# Nanobody mutations against a plant glutaredoxin domain

The target is a glutaredoxin domain-containing protein from Embryophyta.

Target sequence: MEDSLGEEQRMAQAMQEIEKLVQENAVVVFSQSRCCMCHVVKRLFCNLGVGPTVHELDERKEGVDMEKALLRLNNTVVLPTVFVGGKLVGGVDAVMAAHVSGNLVPRLKEAGALWL

Starting nanobody, numbered sequentially: ELQLVESGGGLVQAGGSLTVSCAASGFTGRITQMGWSRQAPGKERELVAMIDRDGQKNYADTVEGRFTISRDNAKNTLYLQMNSLKPEDTAMYYCVANVRDSSGRPGKGYHYWGQGTQVTVSG

Folding the sequences together gives this model.
């Protein structure tokens, strides 16, 4: 019973930290350092002239709890998870779809993310 | 106010190396990312490299493997070590910093730019 209460407190703290981080920067990427698909997203943003703020969850002590919280937000276990302008975009497929459809760059401009 | 001052630009032979620096002063505690942008004559500006507060680094495809970004937090100084320089690396190099928005517009970025430092690579 006490472990269950402690887990709920850690989940709530993880969600608060995610909300704080996504509000602090125009583009926020949650990833893991060994994730190939995370590298694809980071490269896309760099090539677009965007400096994403990247949080490697495997390098944070709260990272496991944050992954669980991101799963709840995404409805799937998907890293990388990308936020633009404080709003969820999704994983690699969602980011690529937004880019191909021409919807990503306008969102980046509105958020003030482009270094151009 | 945040002020960014670049230095270390100059003339370098192709294949050579150069380090450019950016000293940050003012409200440096709100910086969330720093990086380098460059603009070659007749070309659009492009992002070269960046480092965030946690030390995570990102590079443009055109410089990966040749350039290394780093930061000295005690001195609030950003560095770009450029190796294996090519004539196409010739550009004005600008220090850029993102700061946390305190104005109440969540997820919005502010950018500060330095004056730039010229790097010229002769072949």
């Amino acid at each position: 019973m006490e472990d269950s209460l402690g887990e709920e407190q850690r989940m709530a703290q993880a969600m608060q930290e995610i909300e704080k981080l996504v509000q602090e920067n125009a583009v926020v990427v949650f990833s893991q350092s060994r994730c190939c698909m995370c590298h694809v997203v980071k490269r896309l943003f760099c090539n677009l002239g965007v400096g994403p703020t990247v949080h490697e969850l495997d390098e944070r002590k709260e990272g496991v709890d944050m992954e669980k919280a991101l799963l709840r937000l995404n409805n799937t276990v998907v890293l990388p998870t990308v936020f633009v302008g404080g709003k969820l975009v999704g994983g690699v497929d969602a980011v690529m779809a937004a880019h191909v459809s021409g919807n990503l760059v306008p969102r980046l401009k509105e958020a003030g993310a482009l270094w151009l | 106010e945040l002020q960014l001052v670049e230095s270390g630009g100059g003339l370098v032979q192709a294949g050579g190396s150069l380090t450019v620096s950016c000293a940050a002063s003012g409200f440096t505690g709100r910086i969330t990312q720093m990086g380098w942008s460059r603009q070659a004559p007749g070309k659009e500006r492009e992002l070269v490299a960046m480092i965030d507060r946690d030390g995570q680094k990102n590079y443009a495809d055109t410089v990966e493997g040749r350039f290394t970004i780093s930061r000295d937090n005690a001195k609030n100084t950003l560095y770009l070590q450029m190796n294996s320089l090519k004539p196409e690396d010739t550009a004005m190099y600008y220090c850029v910093a993102n700061v946390r928005d305190s104005s109440g517009r969540p997820g919005k970025g502010y950018h500060y730019w330095g004056q730039g430092t010229q790097v010229t690579v002769s072949g």

All structures and binding outcomes here are computed predictions, with no measurements behind them.

## Arg30Gly

Q: The binder's Arg30, in CDR1, makes no lasting contact with the target. What does glycine do here?

A: Predicted binding is about the same, and the starting design remains the current lead. Gly30 has no steady partner either, which probably explains the indifference, although binder Gln33 now meets target Trp115.

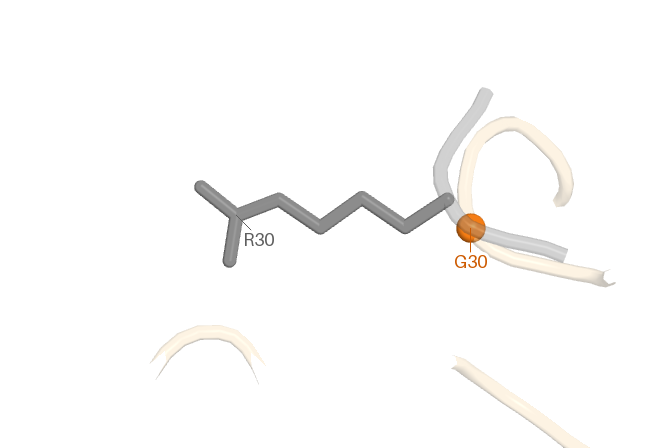
Arg30Gly, with the old side chain gray and the new one orange; target residues, blue in close-ups, are too distant to appear here. The close-ups each come from a single predicted structure, whose polar contacts are dashed; the description keeps to bonds found in a majority of the models.

## His111Asp

Q: In CDR3, His111 lies against target Trp115 and hydrogen-bonds to it and to the target's Gly112 backbone. How does aspartate compare?

A: It underperforms in silico, and the model finds no reliable binding arrangement. A negative charge may be poorly suited to a site lined by backbone carbonyls and an aromatic ring.

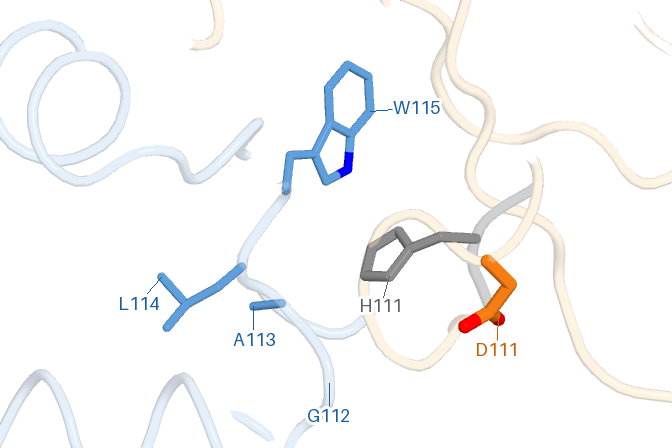
His111Asp laid onto the lead's pose, with target Gly112, Leu114 and Trp115.

## Gly35Phe

Q: Gly35 in CDR1 only grazes target Trp115. What happens when it becomes phenylalanine?

A: The variant is predicted to bind worse and cannot be placed with confidence. The absence of a side chain probably leaves room that the target's tryptophan needs.

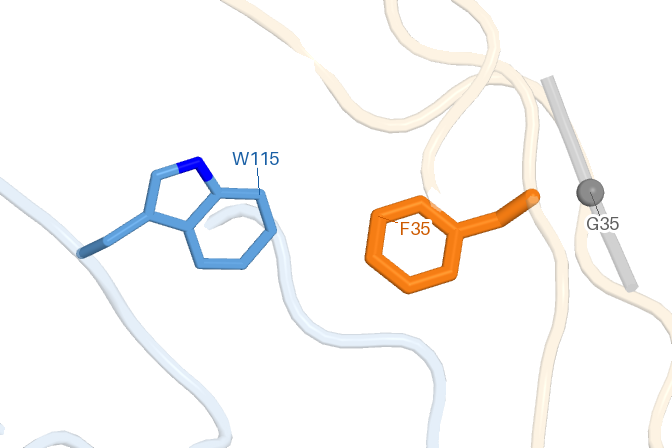
Gly35Phe beside target Trp115.

## Asn58Arg+Gly107Ile+Gly109Glu

Q: Asn58 in CDR2 brushes target Lys42, Cys46, Pro52 and Val54. In CDR3, Gly107 and Gly109 form backbone hydrogen bonds with target Gln23 and Ala111, respectively. How do larger residues fare?

A: The calculation disfavors the combination and leaves its pose uncertain. Replacing glycines could restrict the loop's shape, but no single mutation can be blamed.

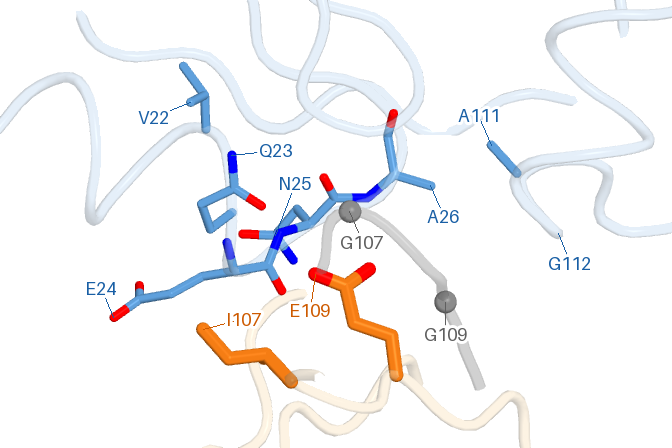
Gly107Ile and Gly109Glu laid onto the lead's pose, near target Gln23, Glu24 and Ala111.

## Asn58Tyr+Asn98Ile+Pro106His

Q: Binder Asn58 touches the target lightly. In CDR3, Asn98 rests against and hydrogen-bonds to target Trp115, while Pro106 leans on target Gln23. What follows from changing them together?

A: By the model, this variant is less likely to bind. No dependable pose emerges, so the contacts cannot say which mutation matters.

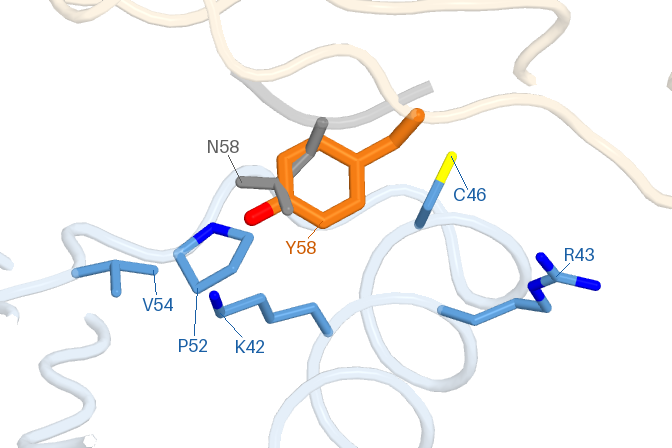
Asn58Tyr among target Lys42, Cys46, Pro52 and Val54.

## Asp52Arg

Q: Asp52 in CDR2 sits just within reach of target Thr53 and Val54. What does reversing its charge with arginine do?

A: The mutation is computed to be unfavorable, with no clear placement on the target. Arginine may be too long to fit beside this strand, though size and charge are not separated here.

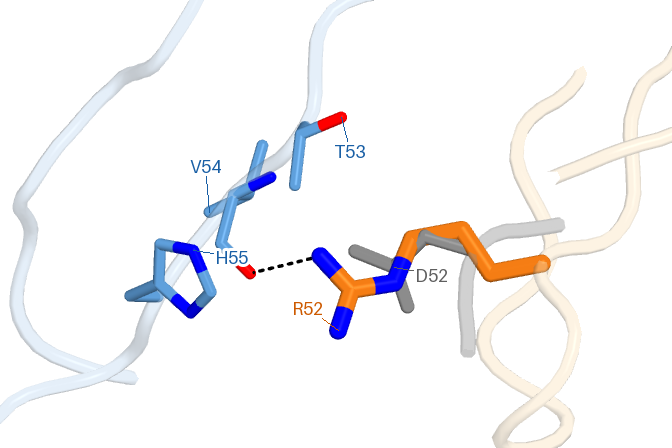
Asp52Arg near target Thr53, Val54 and His55.

## Gly107Ala

Q: Binder Gly107 pairs its backbone with that of target Gln23. What is the effect of adding a methyl group?

A: The calculation is roughly neutral, and the lead stays. A small side chain may be tolerated, but the pose is uncertain, so the hydrogen bond cannot be assumed to survive.

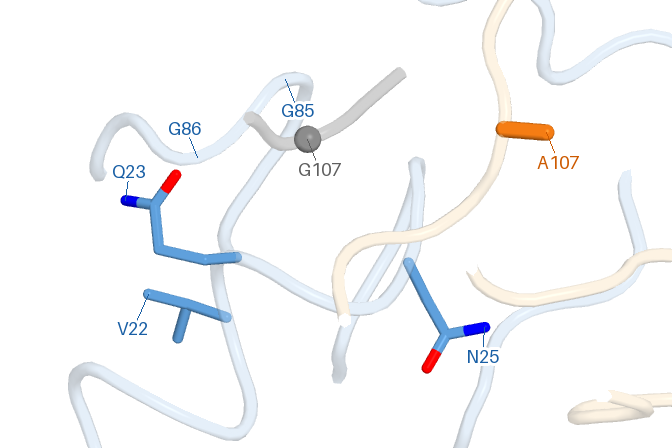
Gly107Ala laid onto the lead's pose, near target Val22, Gln23 and Gly85.

## Gln33Arg+Arg100Ile+Gly107Pro

Q: Gln33 in CDR1 hydrogen-bonds to target Thr53 and the backbone of Gly51 and Pro52. In CDR3, Arg100 lies against target Glu24, and Gly107 bonds to target Gln23. How does this set fare?

A: It underperforms in silico and yields no trustworthy pose. Proline lacks a backbone hydrogen-bond donor and arginine is longer than glutamine, but any of the mutations could contribute.

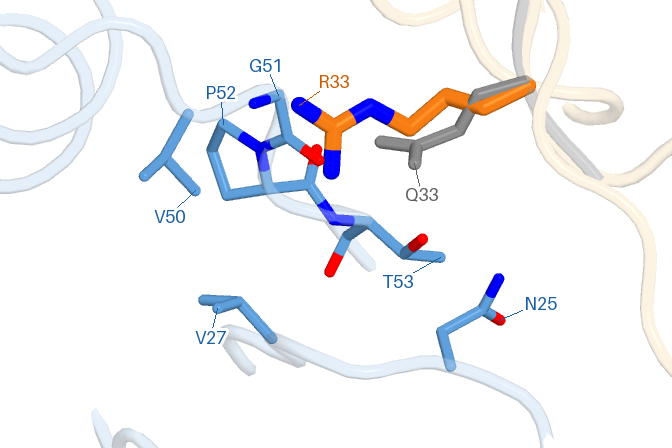
Gln33Arg from the combined variant, laid onto the lead's pose near target Gly51, Pro52 and Thr53.

## Gln33Arg

Q: What happens when only binder Gln33, with its hydrogen bonds to target Gly51, Pro52 and Thr53, becomes arginine?

A: This alone is predicted to bind worse, again without a settled pose. Glutamine's amide both donates and accepts hydrogen bonds, a pattern that the longer, charged arginine probably cannot reproduce.

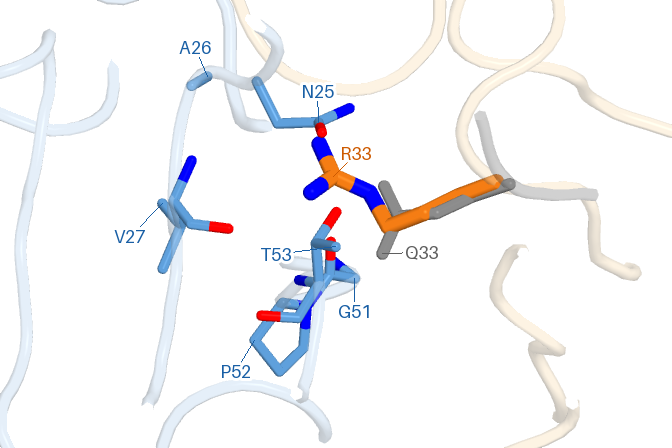
Gln33Arg laid onto the lead's pose, with target Asn25, Gly51, Pro52 and Thr53.

## Asn98Ile

Q: Binder Asn98 both touches and hydrogen-bonds to target Trp115. How does nonpolar isoleucine compare on its own?

A: Computed binding is essentially unchanged, and the mutation is not kept. Ile98 loses the hydrogen bond but stays against the tryptophan, while binder Gly107 gains a backbone bond to target Ala26. The lost bond appears dispensable or compensated.

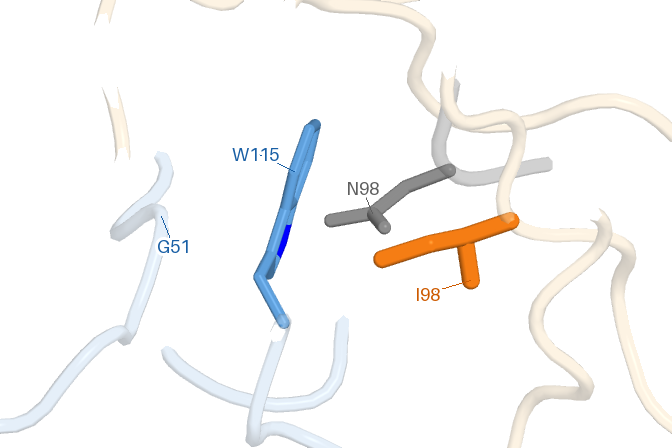
Asn98Ile near target Gly51 and Trp115.

## Gln33Phe

Q: Binder Gln33 makes polar contacts along target Gly51 to Thr53. What does an aromatic ring do there?

A: Phenylalanine is disfavored by the calculation, and its placement is unresolved. As with arginine, the likely cause is extra bulk combined with loss of the amide.

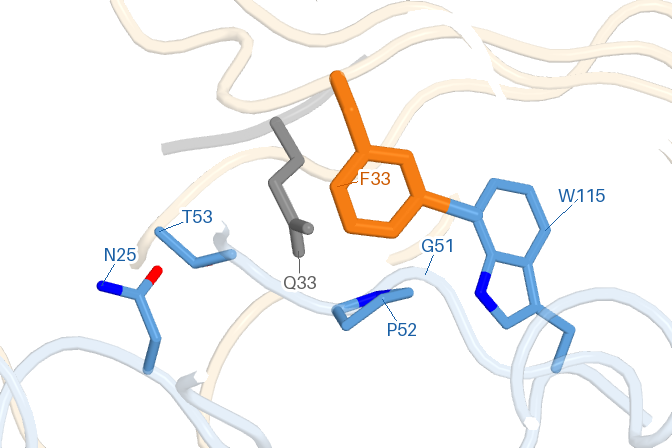
Gln33Phe among target Asn25, Gly51, Thr53 and Trp115.

## Gly109Phe

Q: Gly109 in CDR3 holds target Ala111 through a backbone hydrogen bond. What happens with phenylalanine here?

A: The variant is predicted to bind far better and becomes the current lead. Phe109 keeps the backbone bond and lays its ring across target Glu24, Asn25 and Ala26, probably burying surface that glycine leaves open.

In CDR2, Asp52 gains a hydrogen bond to target Thr53, while Gln56 and Asn58 bond to the backbone of target Val54 and Pro52, respectively. Binder Pro106 and Gly107 loosen their hold on target Gln23, and binder Lys108 stops resting on target Ala111.

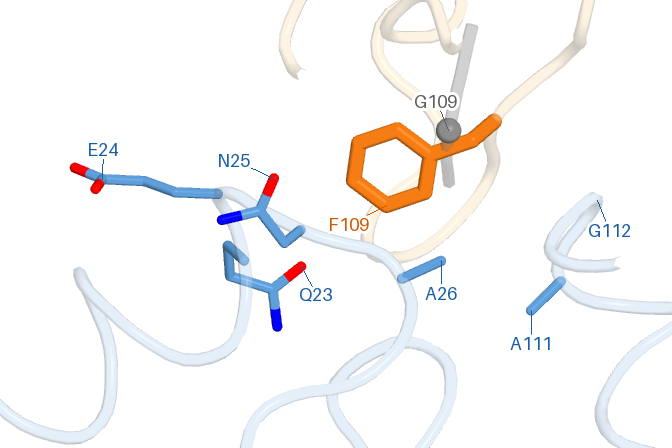
Gly109Phe with target Glu24, Asn25, Ala26 and Ala111.

## Met34Glu

Q: Met34 in CDR1 has only glancing contact with target Trp115. What does an acidic residue change?

A: The model rates it about level with the lead, which stays. Glu34 is equally marginal to the interface, suggesting that this side chain contributes little there.

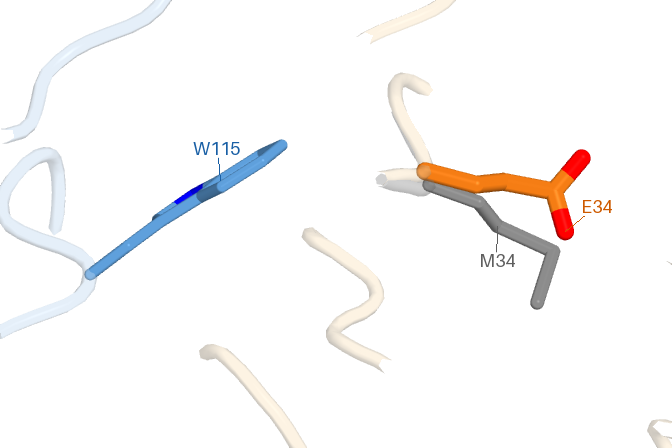
Met34Glu and target Trp115.

## Asp52Tyr+Lys108Leu+Tyr110Pro

Q: Binder Asp52 now hydrogen-bonds to target Thr53. In CDR3, Lys108 bonds to the backbone of target Glu110, while Tyr110 has no steady target partner. How does replacing them turn out?

A: The set is computed to be strongly unfavorable, with no credible pose. Leucine cannot make lysine's side-chain hydrogen bond, and proline may distort the loop beside binder Phe109, but neither effect is isolated.

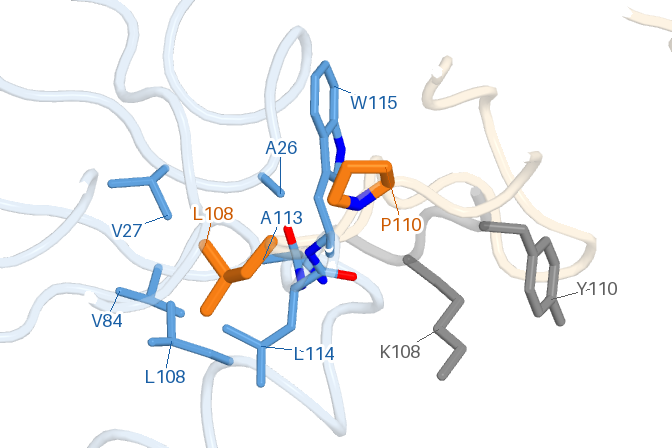
Lys108Leu and Tyr110Pro laid onto the lead's pose, near target Ala26, Ala113 and Trp115.

## Met34Ile

Q: Binder Met34 skims target Trp115. What about a branched hydrophobic replacement?

A: Predicted binding hardly moves, so methionine is retained. Ile34 makes the same faint contact, consistent with a minor interface role.

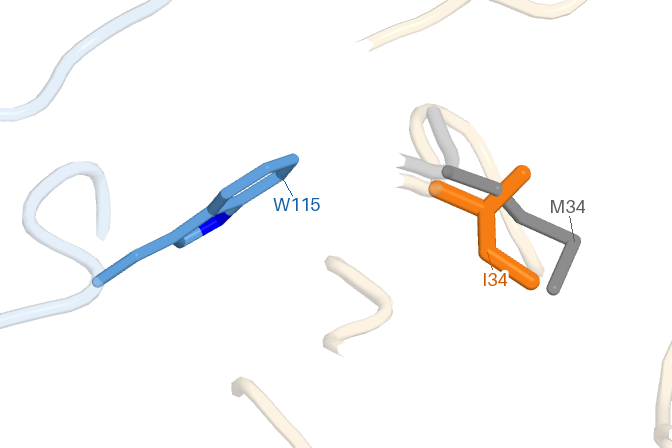
Met34Ile and target Trp115.

## His111Asn

Q: In the current lead, binder His111 rests against target Leu114 and Trp115 and hydrogen-bonds to the Leu114 backbone. How does asparagine compare?

A: It outperforms the lead in silico and is carried forward with Phe109. Asn111 keeps the backbone bond and adds one to target Trp115. Framework Ser37 now bonds to that tryptophan's backbone, and binder Leu47 and Asn58 reach target Val50 and Gly51, respectively. Binder Gln33 loses its packing against target Asn25.

A compact, neutral amide seems to suit this loop. Aspartate, similar in size but disfavored in the starting design, is charged and cannot donate side-chain hydrogen bonds.

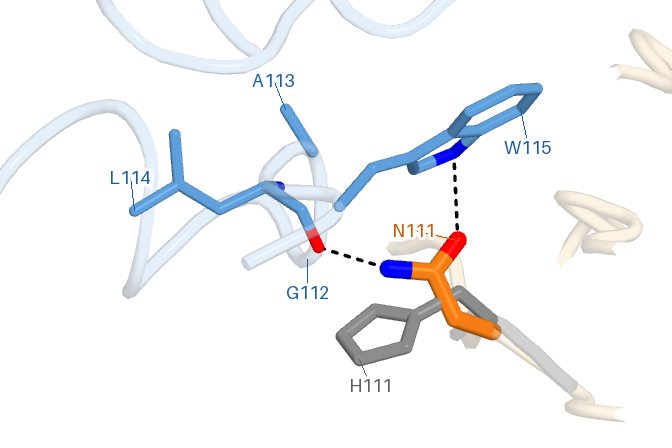
His111Asn with target Gly112, Ala113, Leu114 and Trp115.

## Gln56Ile+Asn58Phe+Pro106Arg

Q: Binder Gln56 touches target Val54 and bonds to its backbone. Binder Asn58 meets target Cys46 and Gly51 and bonds to the Pro52 backbone, while binder Pro106 now only grazes target Gln23. What does this combination do?

A: The calculation favors it, and it becomes the current lead. Ile56 sits against target Thr53, and Phe58 covers target Lys42, Cys46, Gly51 and Pro52. Arg106 forms a salt bridge with target Glu19 and lies along Gln23.

Binder Gln33 gains packing and a hydrogen bond with target Asn25, binder Leu47 trades target Val50 for Cys46, and binder Gly107 loses a bond to target Gln23. Nonpolar burial and the new charge pair plausibly outweigh the lost hydrogen bonds, but the credit belongs to the whole set.

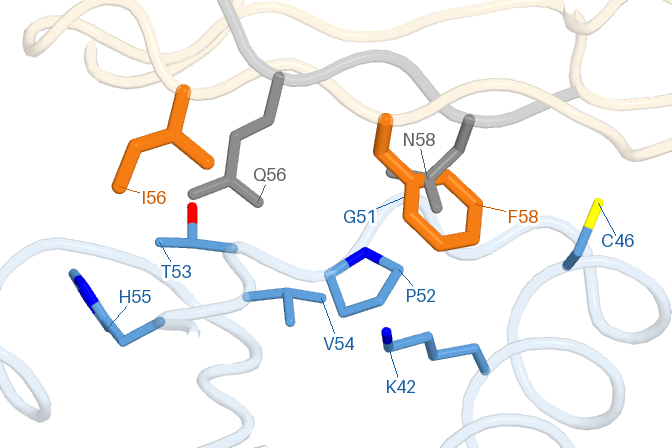
Asn58Phe and Gln56Ile with target Lys42, Cys46, Gly51, Pro52 and Thr53.

## Gly35Leu

Q: Binder Gly35 still scarcely reaches target Trp115. How does an aliphatic side chain fare?

A: This variant is far less likely to bind, by the model, and is set aside. Leu35 and binder Asn111 press against the tryptophan, and binder Gly107 regains its bond to target Gln23, but binder Gln33 loses its links to target Asn25 and Thr53. As with phenylalanine, bulk here probably crowds the interface despite the added contact.

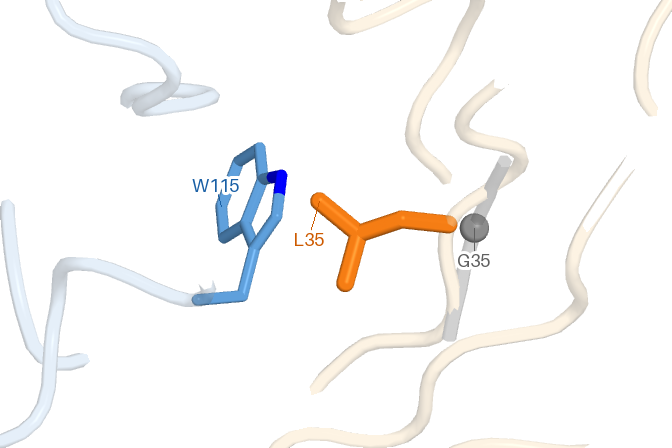
Gly35Leu beside target Trp115.

## Asp52Thr+Val96Ile+Arg100Asn

Q: Binder Asp52 hydrogen-bonds to target Thr53. In CDR3, Val96 touches target Trp115, and Arg100 bonds to the backbone of target Gln23. What is the net effect of these mutations?

A: The variant roughly ties in silico, and the lead stands. Thr52 rests against target Thr53, Ile96 stays on the tryptophan, and Asn100 has no steady contact. Binder Thr32 gains a backbone bond to target Asn25, while binder Gln33 loses its links to target Asn25 and Thr53. Gains and losses may cancel.

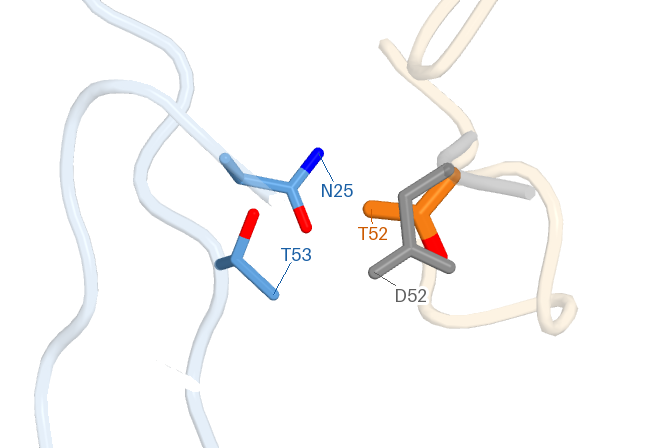
Asp52Thr near target Asn25 and Thr53.

## The final design: Gln56Ile+Asn58Phe+Pro106Arg+Gly109Phe+His111Asn

The best design overall is predicted to bind far better than the starting nanobody.

Final sequence: ELQLVESGGGLVQAGGSLTVSCAASGFTGRITQMGWSRQAPGKERELVAMIDRDGIKFYADTVEGRFTISRDNAKNTLYLQMNSLKPEDTAMYYCVANVRDSSGRRGKFYNYWGQGTQVTVSG

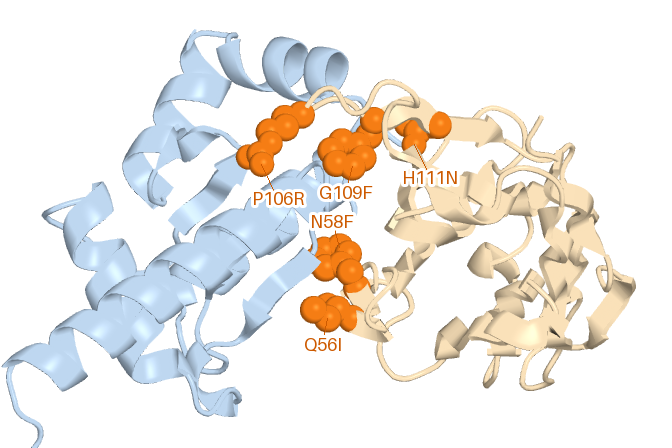
The final complex, with the target pale blue, the binder pale orange and the mutated side chains as orange spheres.

## What this target wants from a binder

The predictions favor enclosing target Trp115 with binder Leu47, Met50, Val96 and Trp113, while Gly35 leaves it room. A neutral amide at binder position 111 supplies hydrogen bonds to that tryptophan and the neighboring backbone. The largest predicted gain comes from an aromatic ring at binder position 109, covering target Glu24 to Ala26.

They also favor keeping binder Gln33 for hydrogen bonding around target Gly51. Hydrophobic residues at binder positions 56 and 58, with Arg106 facing target Glu19, are favored as a group. Binder Asp61 retains a salt bridge with target Arg43, though its contribution is untested.

Binder positions 30, 34 and 98 tolerate the single mutations tried. The predictions argue against bulk at binder position 35, arginine or phenylalanine at 33, arginine at 52 and aspartate at 111. Prolines introduced into CDR3 also warrant caution, although they appear only in combinations.